The target was an AraC family transcriptional regulator from Galbibacter marinus, or possibly one domain of it. Its binding site spanned helices, strands and loops, and mixed tyrosines and aliphatic side chains with several acidic ones.

Target sequence: MSIYLYMQTTLYQSKYQRLGCIPFYSDSLELLNNPEYDQYIKIVYAPKGVRLRVDFNEYYCQVPTLFFVSPNQYLHFMELAGHGYLIYKPERKTH

Starting nanobody sequence: EVQLVESGGGVVQPGGSLRLSCVASRIIVSLRVMAWYRQTPGNQRDWLATILPNGLLLYADSVKGRFTVSRDNAKNTVYLQMNSLRPEDTALYYCRDQTEGYWGQGTLVTVSS

The two are predicted to dock like this:
Amino acid sequence: MSIYLYMQTTLYQSKYQRLGCIPFYSDSLELLNNPEYDQYIKIVYAPKGVRLRVDFNEYYCQVPTLFFVSPNQYLHFMELAGHGYLIYKPERKTH
Amino acid sequence: EVQLVESGGGVVQPGGSLRLSCVASRIIVSLRVMAWYRQTPGNQRDWLATILPNGLLLYADSVKGRFTVSRDNAKNTVYLQMNSLRPEDTALYYCRDQTEGYWGQGTLVTVSS
């Protein structure tokens, strides 16, 4: 069972939460570095080989790694590998 | 077993518009992260646009404001509306189920005067 499909189904059914889950591959760099996510709480499931920066710290993942990124922290992906996930909670203004 | 069939490609003059369609089988597009990519000869496929199950739309800078991704859940179809087309938009356009990594076969768009 795909971890992505399970997470999407569970999140949609529980509360109509406005959560996103972006599966990524080596070809997804511009998708992940999109400023749309800057103000959101983010969790990154990064497989081996992913290189990313959180604020002033650069990480090169030697094993599958989870990153918890607060809103307004700087997150930037430099290299992608394998099959990973960016999970985020969008913030929206009410009407 | 999953099939993604793109259509709607063709030849169009600069400034023109086209709408691409991607009809999916054996998946439900509203439950998947669906994307459009394009490829020119000698280059890797470039990401263009993504639509998430929750309705969030994301675009590459090169197409933002000109291209719009959408879906019709009743037809299990994803669309790419392309406006203000330029010669550099000439490419083979692919639909992708990004959730599982499946690709369509592509539809050719040629923008020329």
């Amino acid at each position: 069972m795909s971890i992505y499909l399970y997470m999407q189904t569970t999140l949609y059914q529980s509360k109509y939460q406005r959560l996103g889950c972006i599966p990524f591959y080596s070809d997804s760099l511009e998708l992940l570095n999109n400023p749309e996510y800057d103000q959101y709480i983010k969790i990154v499931y990064a497989p081996k080989g992913v290189r990313l920066r959180v604020d002033f710290n650069e990480y090169y993942c030697q094993v599958p790694t989870l990153f918890f990124v607060s809103p307004n922290q700087y997150l930037h992906f430099m290299e992608l590998a394998g099959h990973g996930y960016l999970i985020y909670k969008p913030e929206r203004k009410t009407h | 077993e999953v099939q993604l069939v793109e259509s709607g490609g063709g030849v169009v003059q600069p400034g023109g518009s086209l709408r691409l369609s991607c009809v999916a089988s054996r998946i439900i597009v509203s439950l998947r992260v669906m994307a459009w990519y394009r490829q020119t000869p000698g280059n890797q496929r470039d990401w263009l646009a993504t639509i998430l199950p929750n309705g969030l739309l994301l675009y590459a800078d090169s197409v933002k404001g000109r291209f719009t991704v959408s879906r019709d859940n009743a037809k299990n179809t994803v669309y790419l509306q392309m406006n203000s087309l330029r010669p550099e938009d000439t490419a083979l356009y692919y639909c992708r189920d990004q959730t599982e990594g499946y690709w369509g076969q592509g539809t050719l768009v040629t923008v020329s005067s």

Residues were numbered sequentially along each chain, without an antibody numbering scheme. All complexes were computer models, and all binding outcomes were predicted from them rather than measured. Each mutant was built on the working design, the best up to that point.

## Q98→F

There was reason to expect that Q98→F made binding far weaker. The CDR3 glutamine had rested against target Y25 and hydrogen-bonded to the backbone at target P23 and Y25. The mutant could not be placed reliably, perhaps because a rigid ring crowded this spot.

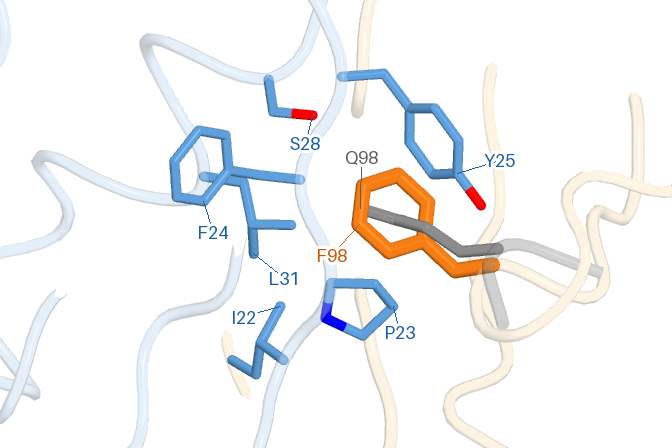
Q98→F near target P23, Y25 and L31, with the old side chain gray, the new one orange and target residues blue. Here and below, any dashes link polar atoms that lie close in one sampled model; a bond that most other predictions lack is treated as absent in the text.

## Q98→M

The Q98→M variant was predicted to bind more strongly than the working design. Methionine gave up the bond to target P23, kept both contacts with target Y25 and reached target L31. A flexible, nonpolar chain apparently suited these neighbors, and M98 was carried forward.

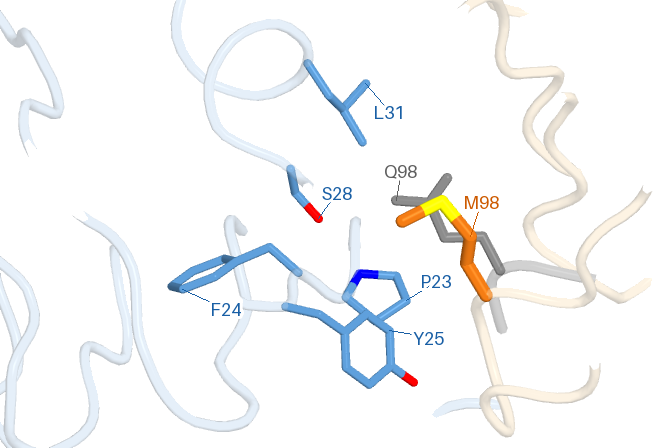
Q98→M beside target P23, Y25 and L31.

## T50→E + N54→D

The modeled interaction of T50→E + N54→D lost much of its strength. These CDR2 residues had only grazed target L31 and Y88, respectively, and the mutant found no dependable placement. Burying a carboxylate may have been costly, though neither substitution was tested alone.

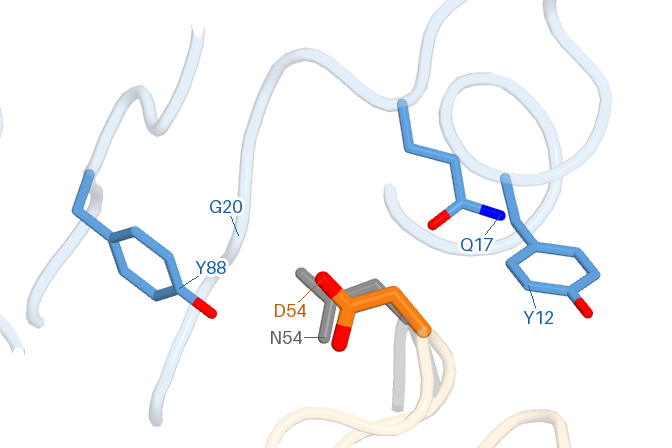
N54→D, laid onto the earlier pose, near target Q17, G20 and Y88.

## L31→I + L56→H

L31→I + L56→H was expected to strengthen binding. In CDR2, H56 settled against target Y88, which leucine had been just brushing, and binder L52 gained target G20. Binder position 31, in CDR1, made no lasting contact either way. Ring against ring was a plausible but unisolated cause, and both substitutions were kept.

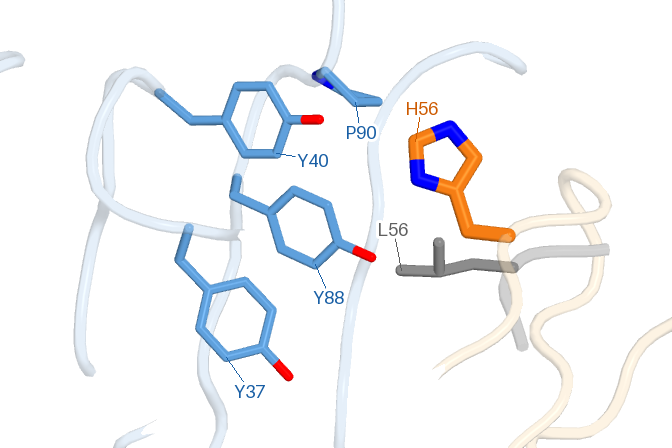
L56→H near target Y37, Y40 and Y88.

## T99→L

The T99→L variant was predicted to bind on par with the working design. Where threonine had made glancing contacts, this CDR3 leucine lay against target P23 and formed backbone hydrogen bonds with target Y25 and H83. Binder M98 traded target L31 for P23. The added contacts brought no evident advantage, and T99 stayed.

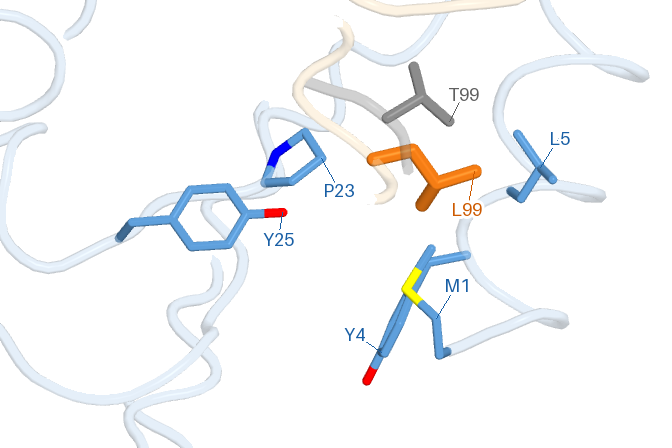
T99→L near target Y4, P23 and Y25.

## R32→N + T99→L

The predicted interaction of R32→N + T99→L kept the strength of the working design. CDR1 position 32 remained unengaged. L99 repeated its backbone bonds but now leaned on helical target Y4, Q8 and L11, while binder E100 bonded to target Y4. Neither substitution was adopted.

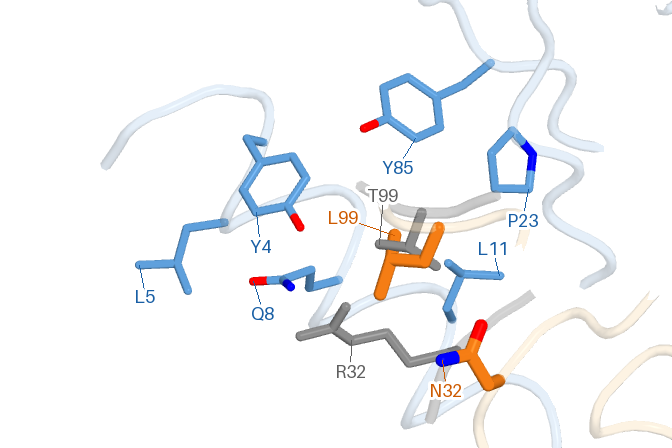
T99→L, in the mutant with R32→N, near target Y4, Q8 and L11.

## E100→I

There was reason to expect that E100→I left binding neither stronger nor weaker. Both side chains only skimmed target Y25, suggesting that this CDR3 charge mattered little. Small contact shifts elsewhere made no net difference, and E100 remained.

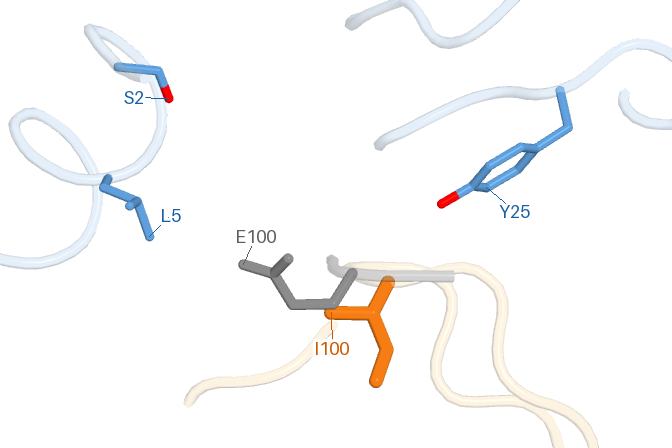
E100→I near target S2, L5 and Y25.

## R96→I

The R96→I variant was predicted to show far weaker binding. The CDR3 arginine had lain against target Y25 and formed a salt bridge with target D27. Isoleucine offered neither the reach nor the charge, which probably explained why no credible complex emerged.

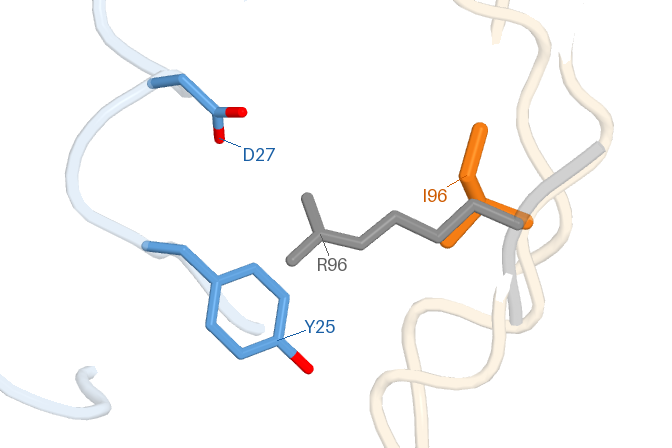
R96→I beside target Y25 and D27.

## M98→W

The computed interaction of M98→W fell far below that of the working design. Methionine had fitted against target Y25 and L31, whereas tryptophan left the placement uncertain. As with phenylalanine, a bulky ring seemed hard to accommodate.

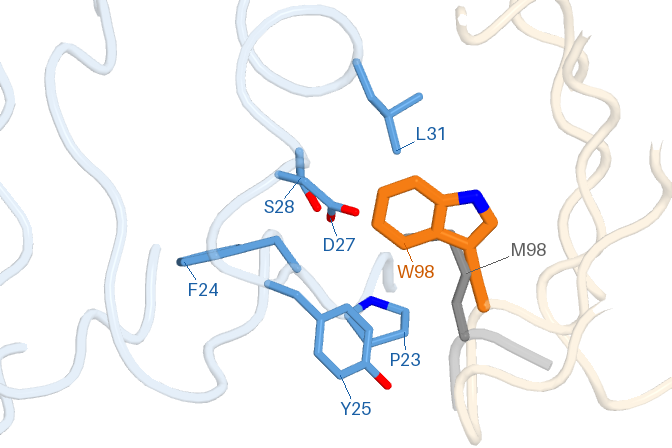
M98→W among target P23, Y25 and L31.

## L52→K

L52→K was expected to make binding much weaker. The CDR2 leucine had covered target G20, I22 and Y88 on the strands. Lysine yielded no trustworthy complex, perhaps because its long, positively charged chain had no acidic partner there.

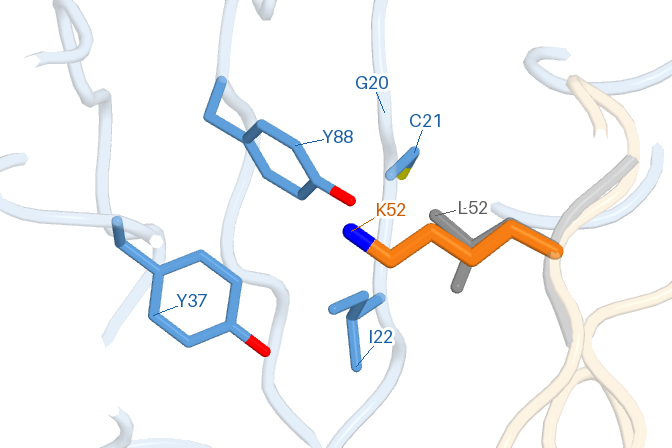
L52→K, laid onto the earlier pose, near target G20, I22 and Y88.

## V33→D + G101→L

The V33→D + G101→L variant was predicted to bind far more weakly. V33 in CDR1 had touched target P23, and G101 in CDR3 had made a backbone hydrogen bond with target Y25. The nanobody adopted a different pose, with D33 bonded to target Y88 and L101 against target Y4, C21 and P23. Either the new charge or the added bulk could have displaced it.

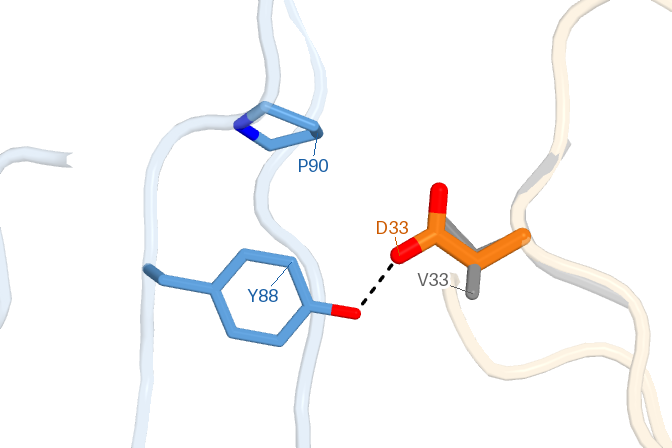
V33→D near target Y88 and P90, with the old binder laid onto the new pose.

## L52→E + T99→L

The modeled interaction of L52→E + T99→L gained strength over the working design. E52 retained contact with target I22 and Y88 and added hydrogen bonds to target Y37 and Y88, while binder N54 also bonded to target Y88. L99 made its earlier contacts with target P23, Y25 and H83. Since T99→L alone had been neutral, a carboxylate accepting bonds from tyrosine hydroxyls was the likelier cause. Both were carried forward.

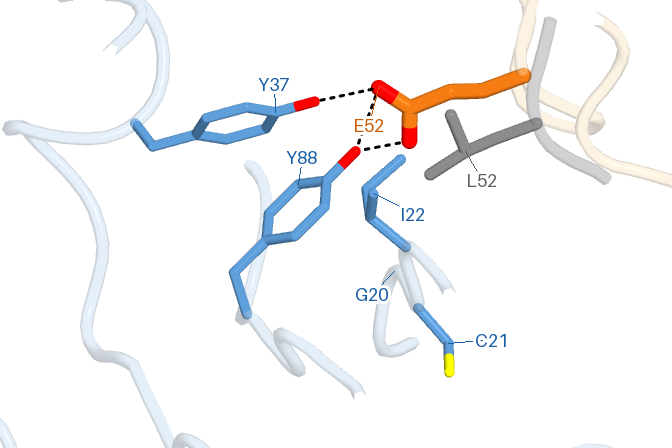
L52→E near target I22, Y37 and Y88.

## E52→Y + G101→E

There was reason to expect that E52→Y + G101→E made binding far weaker. The mutant had no well-defined placement. It removed the carboxylate bonded to target Y37 and Y88 and enlarged the glycine bonded to target Y25, and either change might have been responsible.

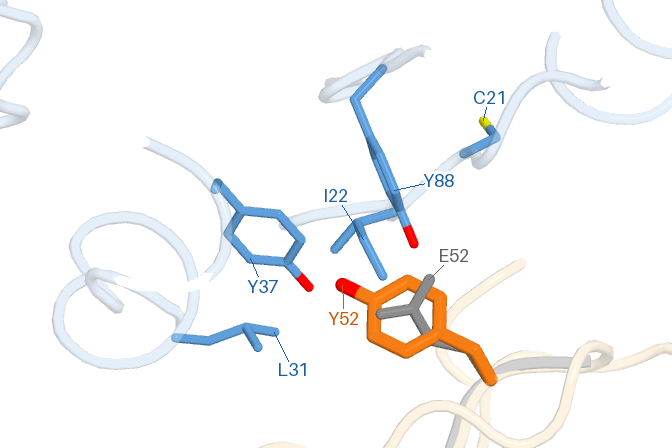
E52→Y, laid onto the earlier pose, near target I22, Y37 and Y88.

## P53→I + L99→F

The P53→I + L99→F variant was predicted to show weaker binding than the working design. In CDR2, I53 just reached target Q13, where proline had lacked a consistent partner. F99 preserved leucine's contacts and added target C21, while binder V33 lost target I22. These small changes did not clearly explain the decline.

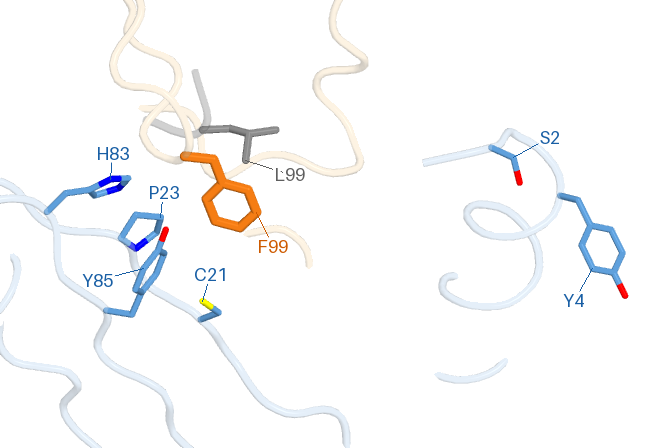
L99→F near target C21, P23 and H83.

## L58→N + M98→I

The predicted interaction of L58→N + M98→I lost considerable strength. In CDR2, N58 gained hydrogen bonds to target N34 and Y37 but lost leucine's contact with target L31. I98 kept methionine's partners, yet the binder's framework Y37 lost its bond to target D27. The new polar contacts apparently could not offset these losses.

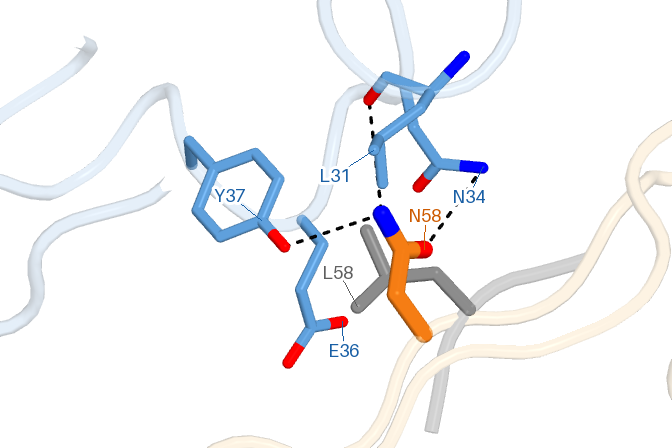
L58→N among target L31, N34, E36 and Y37.

## R96→V

R96→V was expected to weaken binding greatly. Valine could not pair with target D27 and was probably too short to cover target Y25. As with isoleucine, no convincing complex formed.

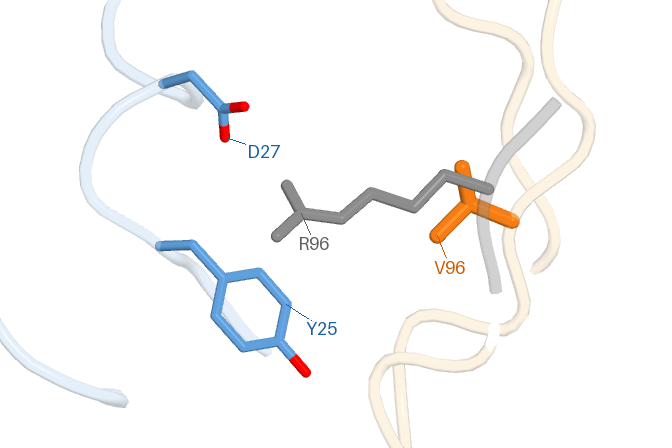
R96→V beside target Y25 and D27.

## R96→G

The R96→G variant was predicted to bind far more weakly, and its placement was again unresolved. Because glycine added no branching, the common problem at this position seemed to be the loss of arginine's contacts with target D27 and Y25.

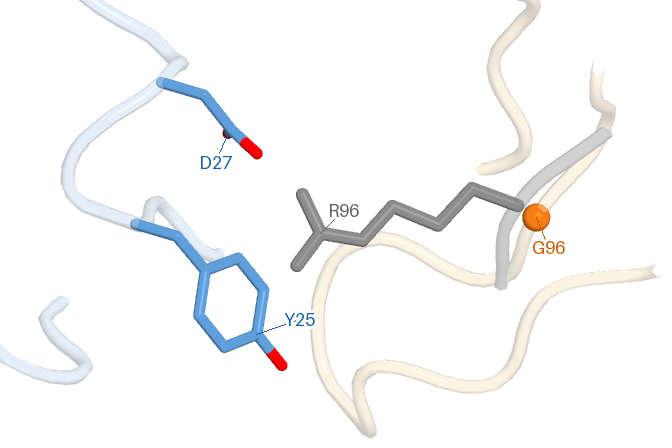
R96→G, laid onto the earlier pose, beside target Y25 and D27.

## I28→D + T50→I

The computed interaction of I28→D + T50→I gained strength. I50 made firm contact with target L31, which threonine had scarcely reached, while CDR1 position 28 stayed unengaged. Binder I31 gained target Y12, and binder P53 gained target L11 and S14. Better hydrophobic fit at position 50 was plausible, though not isolated. Both substitutions were kept.

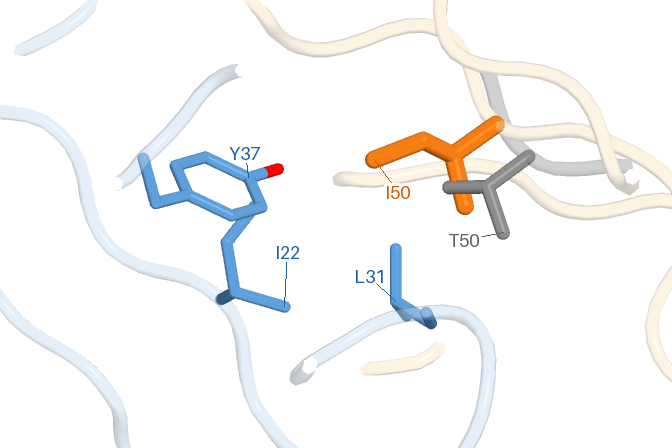
T50→I near target I22, L31 and Y37.

## M98→Y + L99→E

There was reason to expect that M98→Y + L99→E made binding far weaker. Y98 exchanged side-chain contact with target Y25 for L31. E99 bonded to target S2 but lost leucine's contacts with target Q8, L11 and P23 and its backbone bonds to target Y25 and H83. Binder E52 also lost its bond to target Y37. Either another ring at 98 or a charge on a largely nonpolar patch could have been the cause.

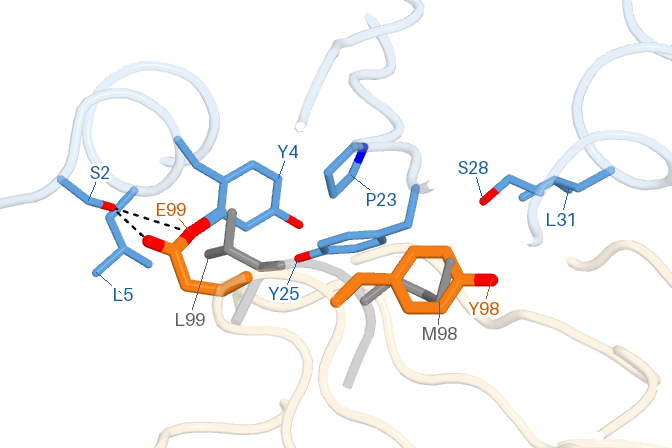
M98→Y + L99→E near target Y4, P23, Y25 and L31.

## The resulting design

The best design carried I28→D + L31→I + T50→I + L52→E + L56→H + Q98→M + T99→L. It was predicted to bind far better than the start, with a confidently modeled interface.

Final nanobody sequence: EVQLVESGGGVVQPGGSLRLSCVASRIDVSIRVMAWYRQTPGNQRDWLAIIEPNGHLLYADSVKGRFTVSRDNAKNTVYLQMNSLRPEDTALYYCRDMLEGYWGQGTLVTVSS

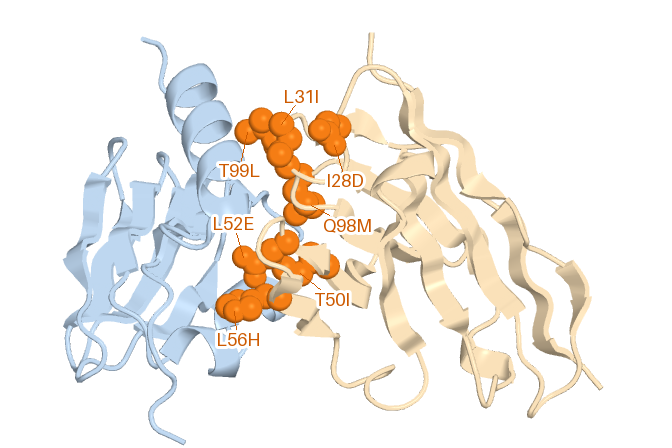
The final complex, with the target pale blue, the binder pale orange and side chains differing from the start as orange spheres.

The predictions favored a CDR3 anchored on the target's Y25 and D27 loop. Binder R96 supplied the salt bridge, supported by a hydrogen bond from binder Y37. Flexible methionine suited position 98, and binder residues 98, 99 and 101 all made backbone bonds with target Y25. Leucine at 99 was tolerated without a separate benefit.

On the CDR2 side, the models favored glutamate at 52 for target Y37 and Y88, with binder N54 and H56 also bonding to target Y88. Nonpolar binder W47 and I50 covered target L31, and binder L58 lay against target Y37.

The predictions argued most clearly against replacing binder R96, placing large aromatic rings at 98 or putting lysine at 52. Acidic residues at 33, 50, 54, 99 or 101 and asparagine at 58 were also disfavored, though only in paired substitutions.